User: I have an antibody Fv designed against the RNA-binding protein KhpA from Candidatus Hydrogenedentes.

Target: MIPAAELVDFVVRRLVHHEDELRLETVEEEDGGVIRLTMNQEDVGRVIGRNGRTIKALRTLVSTAAGGSEKAVRVEVAE

Starting design: VH: QVQLQQPGAELVKPGASVKLSCKASGYTGNYYYFHWVKQRPGHGLEWIGEILLSDGETNYNEKIQKKATLTADKSSSTAFMQLSSLTSEDSAVYYCARNLFGNGFKVWGAGTTVTVSS VL: DILLTQSPAILSVSPGERVSFSCRASQSIGRDLHWYQQRTNGSPRLLIKYASSLESGIPSRFSGSGSGTDFTLSINSVESEDIANYYCQQSEDYPLTFGSGTKLEIK

In silico complex, binder last:
């Protein structure tokens, strides 16, 4: 099973233009994990997508890939 | 730190229009959504719509009678909401708020109180 | 539209007590639920994002839990400054919607 953080990293690097500025942080919380993304401002729109369609699709993939896990994992773009 | 500046009050006549402003200061991000939220006296919060500063993309609450037109000026980091054909039902506090897509609304203006009175 | 039902409409508790606020969604929204505090004459203030993540600067006595359709905001020891209305808000689908609110009163 591919770890959720590796899946997110793989996908997001294909979406951004400034992958050298992409940072991925895994944060544990009481109810599960958070994959927090920091990136060049120019790339934020590419990761989120129109009406959030891209980030929602990514979240669905992550949640499905982590479905064998006991803890929920979500993806957040850092502000 | 980001602040959203709104005028405090607007007194308008029934049938008129008003244009409310929300100016962001302190941060320069391009992909923030500005949201407008209505609150009538003694009532809860009602989402009106949003606009993306970078390109003017909008989404409106279609279940509410369309009263609002959202615009933005990227160069001044200012969002606008025009309310038209005002009635007493439009008397409310109108908040602006800002987020990245899907996040909670971390930054809020102080709100503009619109009073529609003959 | 995704309806958020908050109950009860009013909570009345003594200082230091634990209190819980309920928010129920009309369909599953995953964890795309946020909680706000609004004091009299104030703007809403984000407390909890994504059901359980405490916003920076919010006291640790606040916590959130839930996923899917049932969500809870808790204050483990209520203080007088917590007198306010509390709203949940979903970001799963358009239109964005708020719950009807729960007013917290201190005896």
């Amino acid at each position: 099973m591919i770890p959720a953080a590796e899946l997110v990293d793989f996908v997001v690097r294909r979406l951004v233009h400034h992958e050298d500025e992409l940072r991925l942080e895994t944060v544990e919380e009481e109810d599960g994990g958070v994959i927090r993304l920091t990136m060049n401002q120019e790339d934020v729109g590419r990761v989120i997508g129109r009406n959030g369609r891209t980030i929602k699709a990514l979240r669905t993939l992550v949640s499905t890939a982590a479905g064998g896990s006991e803890k929920a994992v979500r993806v957040e773009v850092a502000e | 730190q980001v602040q959203l500046q709104q005028p405090g009050a607007e007194l308008v006549k029934p049938g008129a229009s008003v244009k409310l402003s929300c100016k962001a200061s302190g941060y320069t991000g391009n992909y923030y959504y500005f949201h407008w939220v209505k609150q009538r006296p003694g009532h809860g919060l009602e989402w009106i719509g949003e606009i993306l500063l970078s390109d003017g993309e909008t989404n409106y609450n279609e279940k509410i009678q369309k009263k609002a037109t959202l615009t933005a000026d990227k160069s001044s980091s200012t969002a606008f909401m025009q309310l038209s054909s005002l009635t007493s039902e439009d008397s409310a506090v109108y908040y602006c708020a800002r987020n990245l897509f899907g996040n909670g609304f971390k930054v809020w203006g102080a709100g503009t109180t619109v009073t529609v009175s003959s | 539209d995704i309806l958020l039902t908050q109950s009860p409409a009013i909570l009345s508790v003594s200082p230091g007590e634990r209190v819980s606020f309920s928010c129920r969604a009309s369909q599953s929204i995953g964890r795309d639920l946020h909680w706000y505090q609004q004091r009299t004459n104030g703007s809403p203030r984000l407390l909890i994002k994504y059901a359980s993540s405490l916003e920076s600067g919010i006291p640790s006595r606040f916590s959130g839990s839930g996923s899917g359709t049932d969500f809870t905001l808790s204050i483990n020891s209520v203080e007088s400054e917590d007198i306010a209305n509390y709203y949940c808000q979903q970001s799963e689908d358009y239109p964005l919607t708020f719950g009807s609110g729960t007013k917290l009163e201190i005896k």

How does it sit?

Advisor: Numbering runs sequentially along each chain. All structures and binding effects here come from computer prediction, not laboratory measurement.

The heavy-chain loops cover target Gln41, Val44 and Gly45 in a helix, the loop at Asn51, and the tail at Val77 and Glu79. The light chain forms salt bridges with target Asp31 and Glu76 and lies against Arg74.

User: Light-chain Asp93 has no lasting target contact. What does Asp93 to Pro do?

Advisor: Predicted binding is essentially unchanged. Proline makes no lasting contact either, and the swap is dropped.

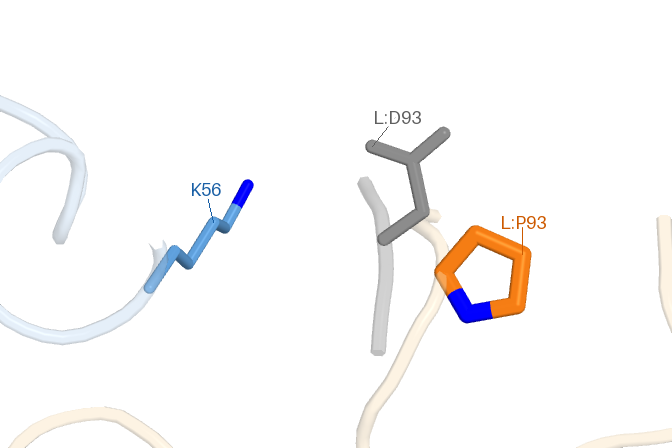
Light-chain Asp93 to Pro near target Lys56, with the old side chain gray, the new one orange and target residues blue. Throughout, dashed lines are the polar contacts of just the one model drawn; some don't hold up in repeat predictions, and the text doesn't count them.

User: What about heavy-chain Leu100 to Met with Phe101 to Asn? Leucine touches target Val77 and Glu79, and phenylalanine Asn51 and Gly52.

Advisor: This variant is predicted to bind better and becomes the running best. The pose shifts, and Met100 also reaches target Ile48. Asn101 lies against target Glu76 and hydrogen-bonds to Val77's backbone, while its own backbone bonds to Arg59. An amide plausibly suits that strand edge, though either swap could be responsible.

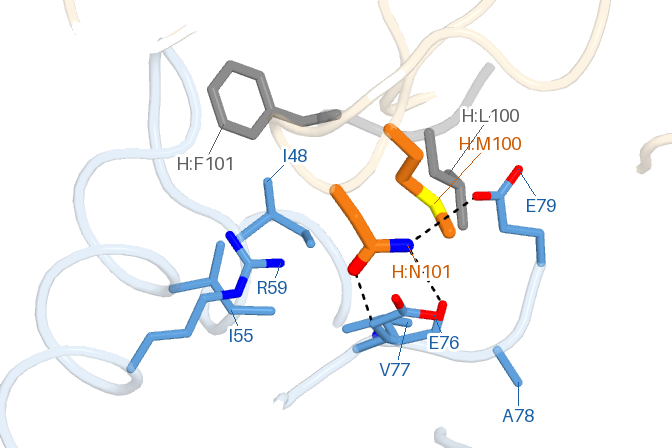
Heavy-chain Leu100 to Met and Phe101 to Asn, with target Ile48, Arg59, Val77 and Glu79.

User: From there, take heavy-chain Arg98 to His and Met100 to Ile, plus light-chain Ser52 to Trp. Arg98 forms a salt bridge with target Glu79, Met100 touches Ile48, Val77 and Glu79, and Ser52 grazes Asp31.

Advisor: Predicted binding is sharply reduced. His98 loses the bridge, Ile100 keeps only target Glu79, and Trp52 meets Lys71. Lost charge pairing and hydrophobic contact probably both matter.

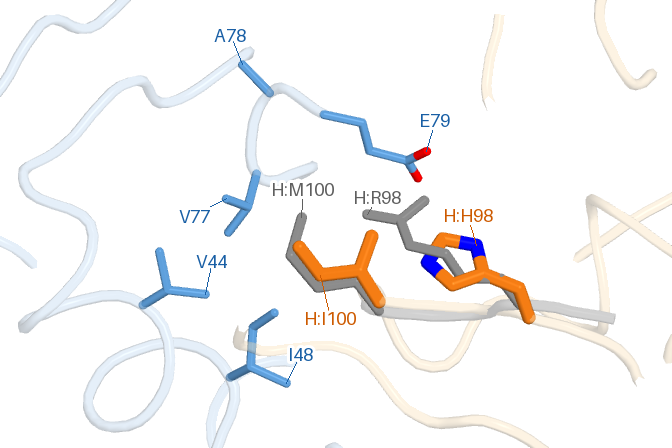
Heavy-chain Met100 to Ile and Arg98 to His, with target Ile48, Val77 and Glu79.

User: And heavy-chain Gly102 to Gln with light-chain Ser52 to Asn? They skim target Arg59 and Asp31, respectively.

Advisor: Expected affinity stays about level, so neither is kept. Gln102 rests against target Asn51 and Gly52, but heavy-chain Tyr33 loses its packing there, perhaps an even trade. Asn52 makes only glancing contacts.

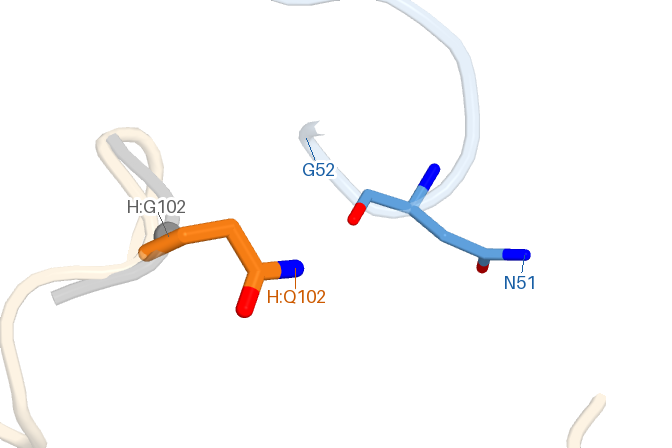
Heavy-chain Gly102 to Gln, with target Asn51 and Gly52.

User: How about heavy-chain Gly29 to Leu and Tyr33 to Leu? Gly29 brushes target Gln41, while Tyr33 lies against Asn51 and hydrogen-bonds to its backbone.

Advisor: The pair is predicted to weaken binding greatly. No reliable pose emerges, so any explanation is tentative, but leucine cannot supply tyrosine's side-chain hydrogen bond.

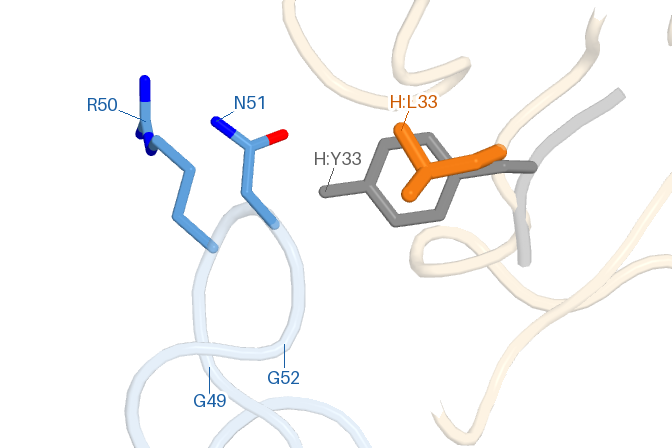
Heavy-chain Tyr33 to Leu, with target Arg50 and Asn51.

User: Consider heavy-chain Tyr27 to Arg and Tyr33 to Pro, with light-chain Ser91 to Asn. The tyrosines touch target Glu79 and Asn51, respectively, and the serine grazes Lys56.

Advisor: This is expected to be a much weaker binder, with an uncertain placement. Proline removes an aromatic ring and may distort the loop, but the swaps cannot be judged separately.

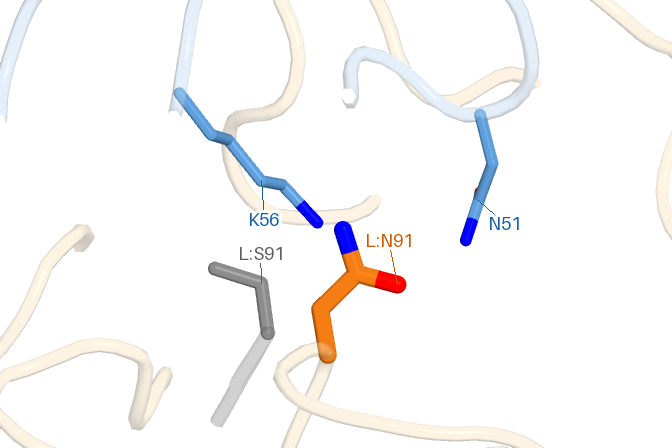
Light-chain Ser91 to Asn, with target Asn51 and Lys56.

User: What of heavy-chain Tyr27 to Asn and Asp55 to Asn, with light-chain Ser91 to Ala? Tyr27 touches target Glu79, Asp55 pairs with Arg50, and Ser91 grazes Lys56.

Advisor: The variant is predicted to bind worse. Ala91's backbone bonds to target Lys56, but neither asparagine holds a contact, and the bridge from heavy-chain Arg98 to target Glu79 also goes. The missing salt bridges are a likely cost.

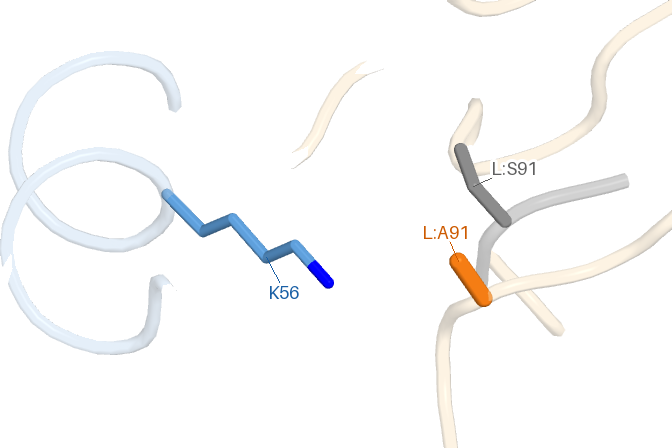
Light-chain Ser91 to Ala, with target Lys56.

User: Heavy-chain Arg98 pairs with target Glu79, and light-chain Arg31 bonds to target Glu70's backbone. What happens with Arg98 to Glu and Arg31 to Ser?

Advisor: Together they are expected to reduce affinity severely, and the complex cannot be modelled reliably. Glu98 would put a negative charge by target Glu79, suggesting repulsion, though the shorter serine may contribute.

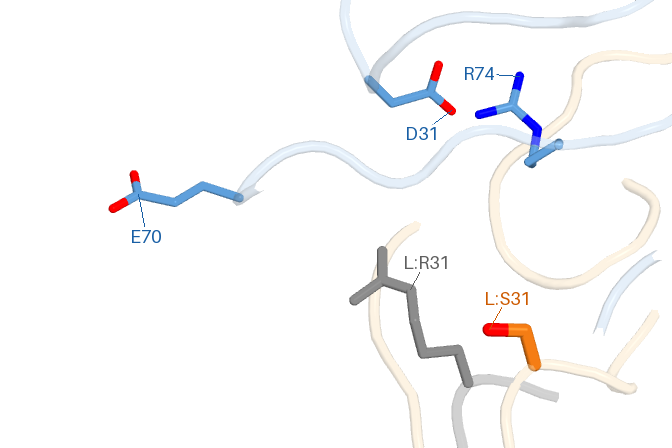
Light-chain Arg31 to Ser, with target Asp31, Glu70 and Arg74.

User: Suppose we combine heavy-chain Gly29 to Ser and Asn101 to Phe. Gly29 brushes target Gln41, and Asn101 engages Arg59, Glu76 and Val77.

Advisor: Predicted binding is reduced. Ser29 bonds to target Gln41, and Phe101 nestles among Ile48, Asn51, Gly52 and Ile55. However, the pose shifts, and hydrogen bonds to the target backbone at Val77, Gly49 and Asn51 disappear. The added packing apparently cannot replace them.

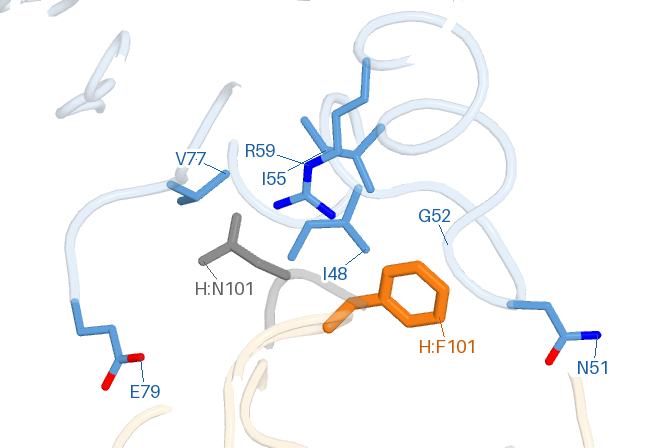
Heavy-chain Asn101 to Phe, with target Ile48, Asn51, Ile55 and Val77.

User: And heavy-chain Tyr27 to Asn, Gly29 to Tyr and Tyr33 to Phe? The old residues meet target Glu79, Gln41 and Asn51, in that order.

Advisor: This variant is predicted to bind far worse and has no dependable pose. Phenylalanine lacks the hydroxyl that could bond to target Asn51, but crowding at position 29 or losing Tyr27 might matter as much.

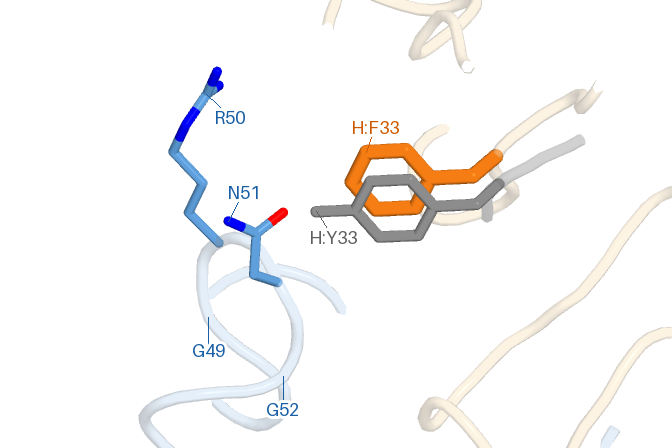
Heavy-chain Tyr33 to Phe, with target Arg50 and Asn51.

User: Take heavy-chain Gly29 to Ser and Met100 to Leu, with light-chain Arg31 to Asn. Gly29 brushes target Gln41, Met100 touches Ile48, Val77 and Glu79, and Arg31 bonds to Glu70's backbone.

Advisor: Predicted binding is greatly reduced. Ser29 still only brushes target Gln41, Leu100 keeps just Glu79, and light-chain Asn31 loses contact. The pose shifts, breaking bonds to target Gly49 and Asn51. The shorter replacements may lack the necessary reach.

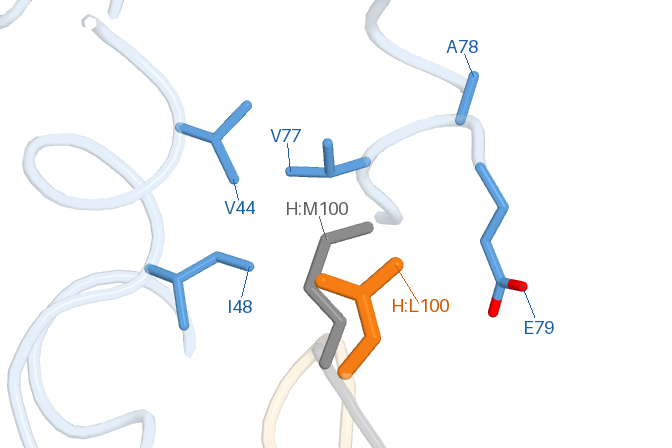
Heavy-chain Met100 to Leu, with target Ile48, Val77 and Glu79.

User: Light-chain Ser53 now sits lightly against target Asp31 and Arg74. What does Ser53 to Trp do?

Advisor: It is predicted to strengthen binding, and this variant becomes the running best. Trp53 lies against target Arg59 and Arg74, and the backbone of light-chain Leu54 gains a bond to target Arg74. A broad aromatic ring suits arginine's flat, positive group, which probably outweighs heavy-chain Met100 losing target Ile48.

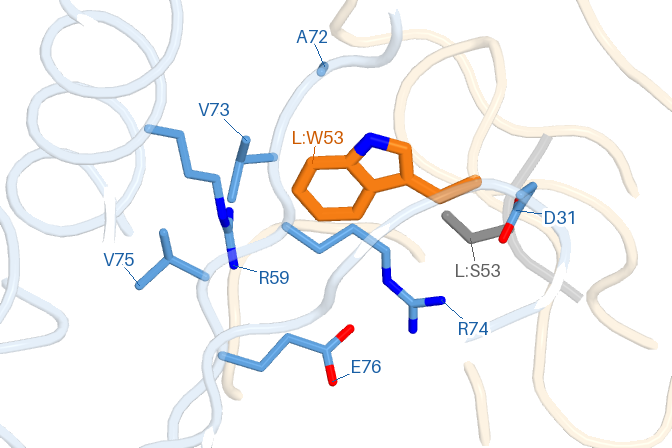
Light-chain Ser53 to Trp, with target Asp31, Arg59 and Arg74.

User: What about heavy-chain Asn101 to Ser? The asparagine now engages target Arg59, Glu76, Val77 and Glu79.

Advisor: That swap is expected to reduce affinity. Ser101 merely skims target Ile48, Asn51 and Gly52, and heavy-chain Asp55 loses its bridge to target Arg50. Since phenylalanine also misses the bond to target Val77, asparagine's length and amide both seem useful.

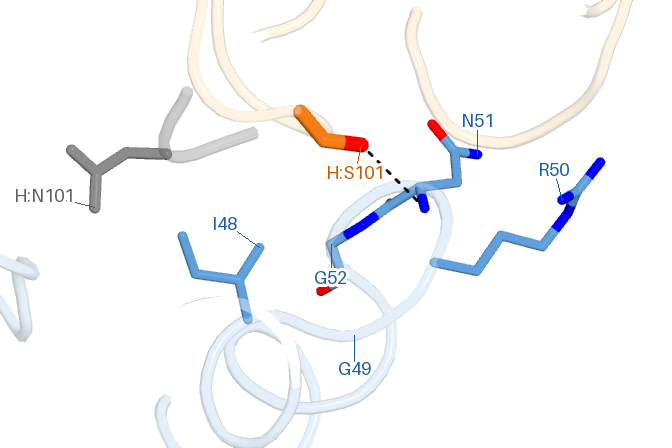
Heavy-chain Asn101 to Ser, with the old binder laid onto the new pose beside target Ile48, Asn51 and Gly52.

User: And light-chain Ile29 to Val with Trp53 to Ser? Ile29 has no stable target contact, while Trp53 touches target Arg59 and Arg74.

Advisor: The result is expected to be a weaker binder. Val29 stays clear of the target, and Ser53 bonds to target Arg74 but gives up the ring's packing. That likely explains the loss, mirroring the opposite swap.

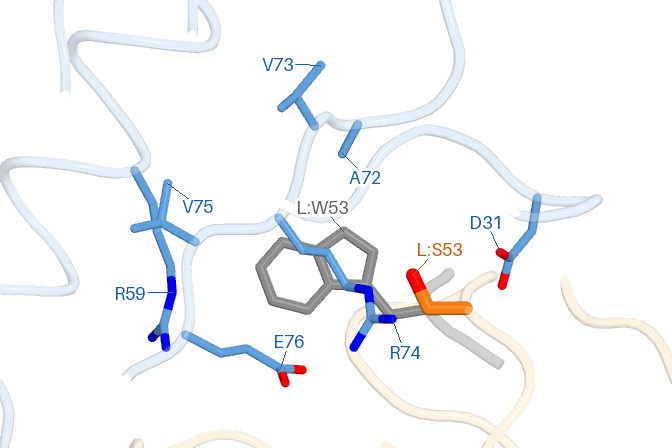
Light-chain Trp53 to Ser, with target Arg59 and Arg74.

User: Heavy-chain Tyr31 covers target Val44, Gly45, Ile48 and Gly49 and bonds to the backbones of Gly49 and Arg50. How does Tyr31 to Met fare?

Advisor: It is predicted to weaken binding. Methionine retains only target Gly45, and neighbouring hydrogen bonds to Asn51 and Glu79 vanish. The glycines leave a shallow surface that seems to suit a flat ring with a hydroxyl.

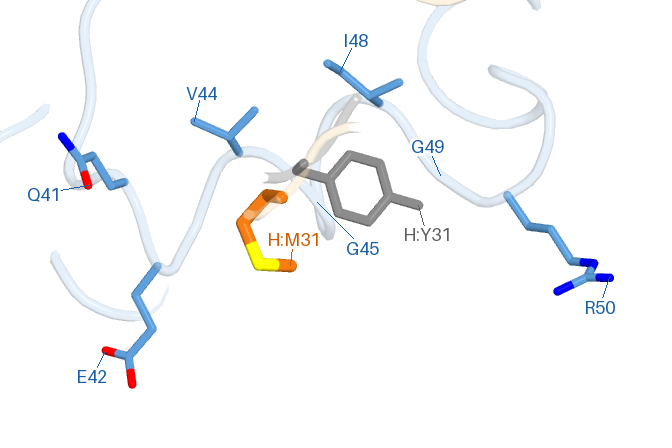
Heavy-chain Tyr31 to Met, with target Val44, Gly45, Ile48, Gly49 and Arg50.

User: What about heavy-chain Glu50 to Asp, with light-chain Ser91 to Asn and Tyr94 to Arg? Glu50 grazes target Asn51, Ser91's backbone now bonds to Lys56, and Tyr94 touches and bonds to Asn51.

Advisor: Predicted binding is improved, making this the running best. Asp50 has no lasting target contact, while Asn91 and Arg94 repeat their predecessors' interactions. The contacts do not explain the gain, and no single swap can be credited.

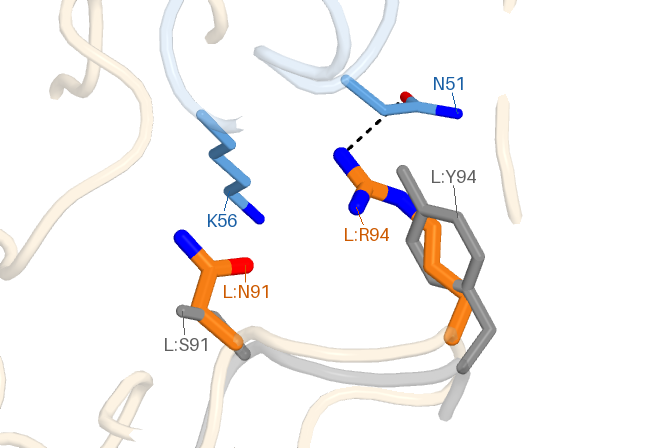
Light-chain Tyr94 to Arg and Ser91 to Asn, with target Asn51 and Lys56.

User: And heavy-chain Tyr33 to Val with light-chain Leu54 to Ile? Tyr33 touches and bonds to target Asn51, and Leu54's backbone now bonds to target Asp31.

Advisor: This variant is predicted to bind much worse. Ile54 preserves its bond, but Val33 loses the target, and heavy-chain Tyr31 loosens its hold on target Gly49 and Arg50. Removing Tyr33 is the likelier cause.

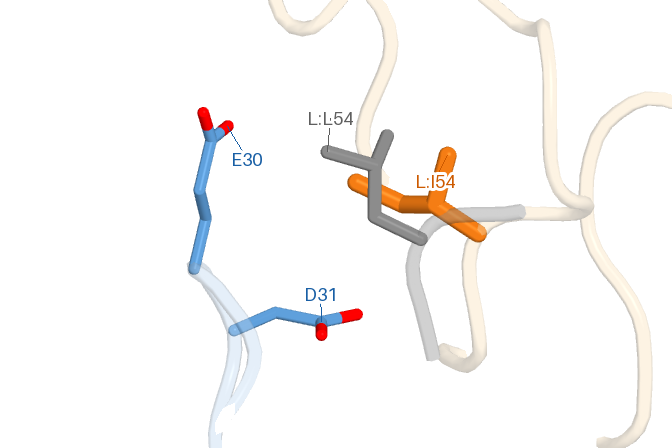
Light-chain Leu54 to Ile, with target Glu30 and Asp31.

User: Which design comes out best overall?

Advisor: It carries heavy-chain Glu50 to Asp, Leu100 to Met and Phe101 to Asn, with light-chain Ser53 to Trp, Ser91 to Asn and Tyr94 to Arg. It is predicted to bind far better than the starting design, with a confidently modelled interface.

Final design: VH: QVQLQQPGAELVKPGASVKLSCKASGYTGNYYYFHWVKQRPGHGLEWIGDILLSDGETNYNEKIQKKATLTADKSSSTAFMQLSSLTSEDSAVYYCARNMNGNGFKVWGAGTTVTVSS VL: DILLTQSPAILSVSPGERVSFSCRASQSIGRDLHWYQQRTNGSPRLLIKYASWLESGIPSRFSGSGSGTDFTLSINSVESEDIANYYCQQNEDRPLTFGSGTKLEIK

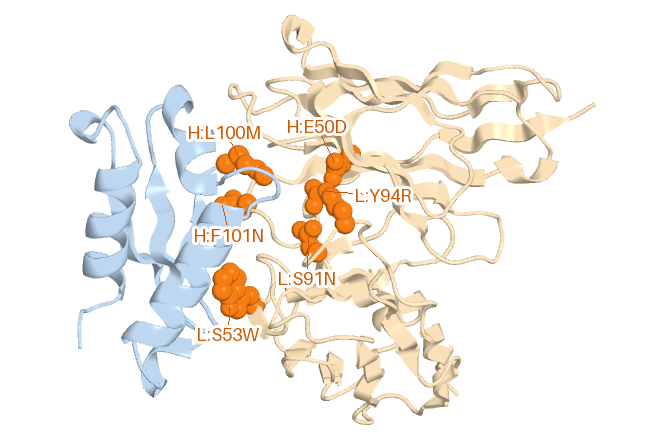
The whole final complex, with the target pale blue, the binder pale orange and side chains that differ from the start as orange spheres.

User: What does this target want from a binder?

Advisor: The predictions favor tyrosines at heavy-chain 31 and 33, covering and hydrogen-bonding to the target from Val44 to Asn51. They favor asparagine at heavy-chain 101 along the target's Val77 strand, and tryptophan at light-chain 53 against target Arg74. Heavy-chain Met100 and Tyr27 add packing at the target's tail, although neither is varied alone.

Complementary charges surround these contacts. Heavy-chain Asp55 and Glu57 pair with target Arg50, and heavy-chain Arg98 with target Glu79. Light-chain Asp32 pairs with target Lys56, and light-chain Lys49 with target Glu76.

The predictions argue against shrinking Asn101 or Trp53, replacing those tyrosines, and neutralizing or reversing the paired charges. The evidence is firmest for heavy-chain 31 and 101 and light-chain 53, where single swaps isolate the effect.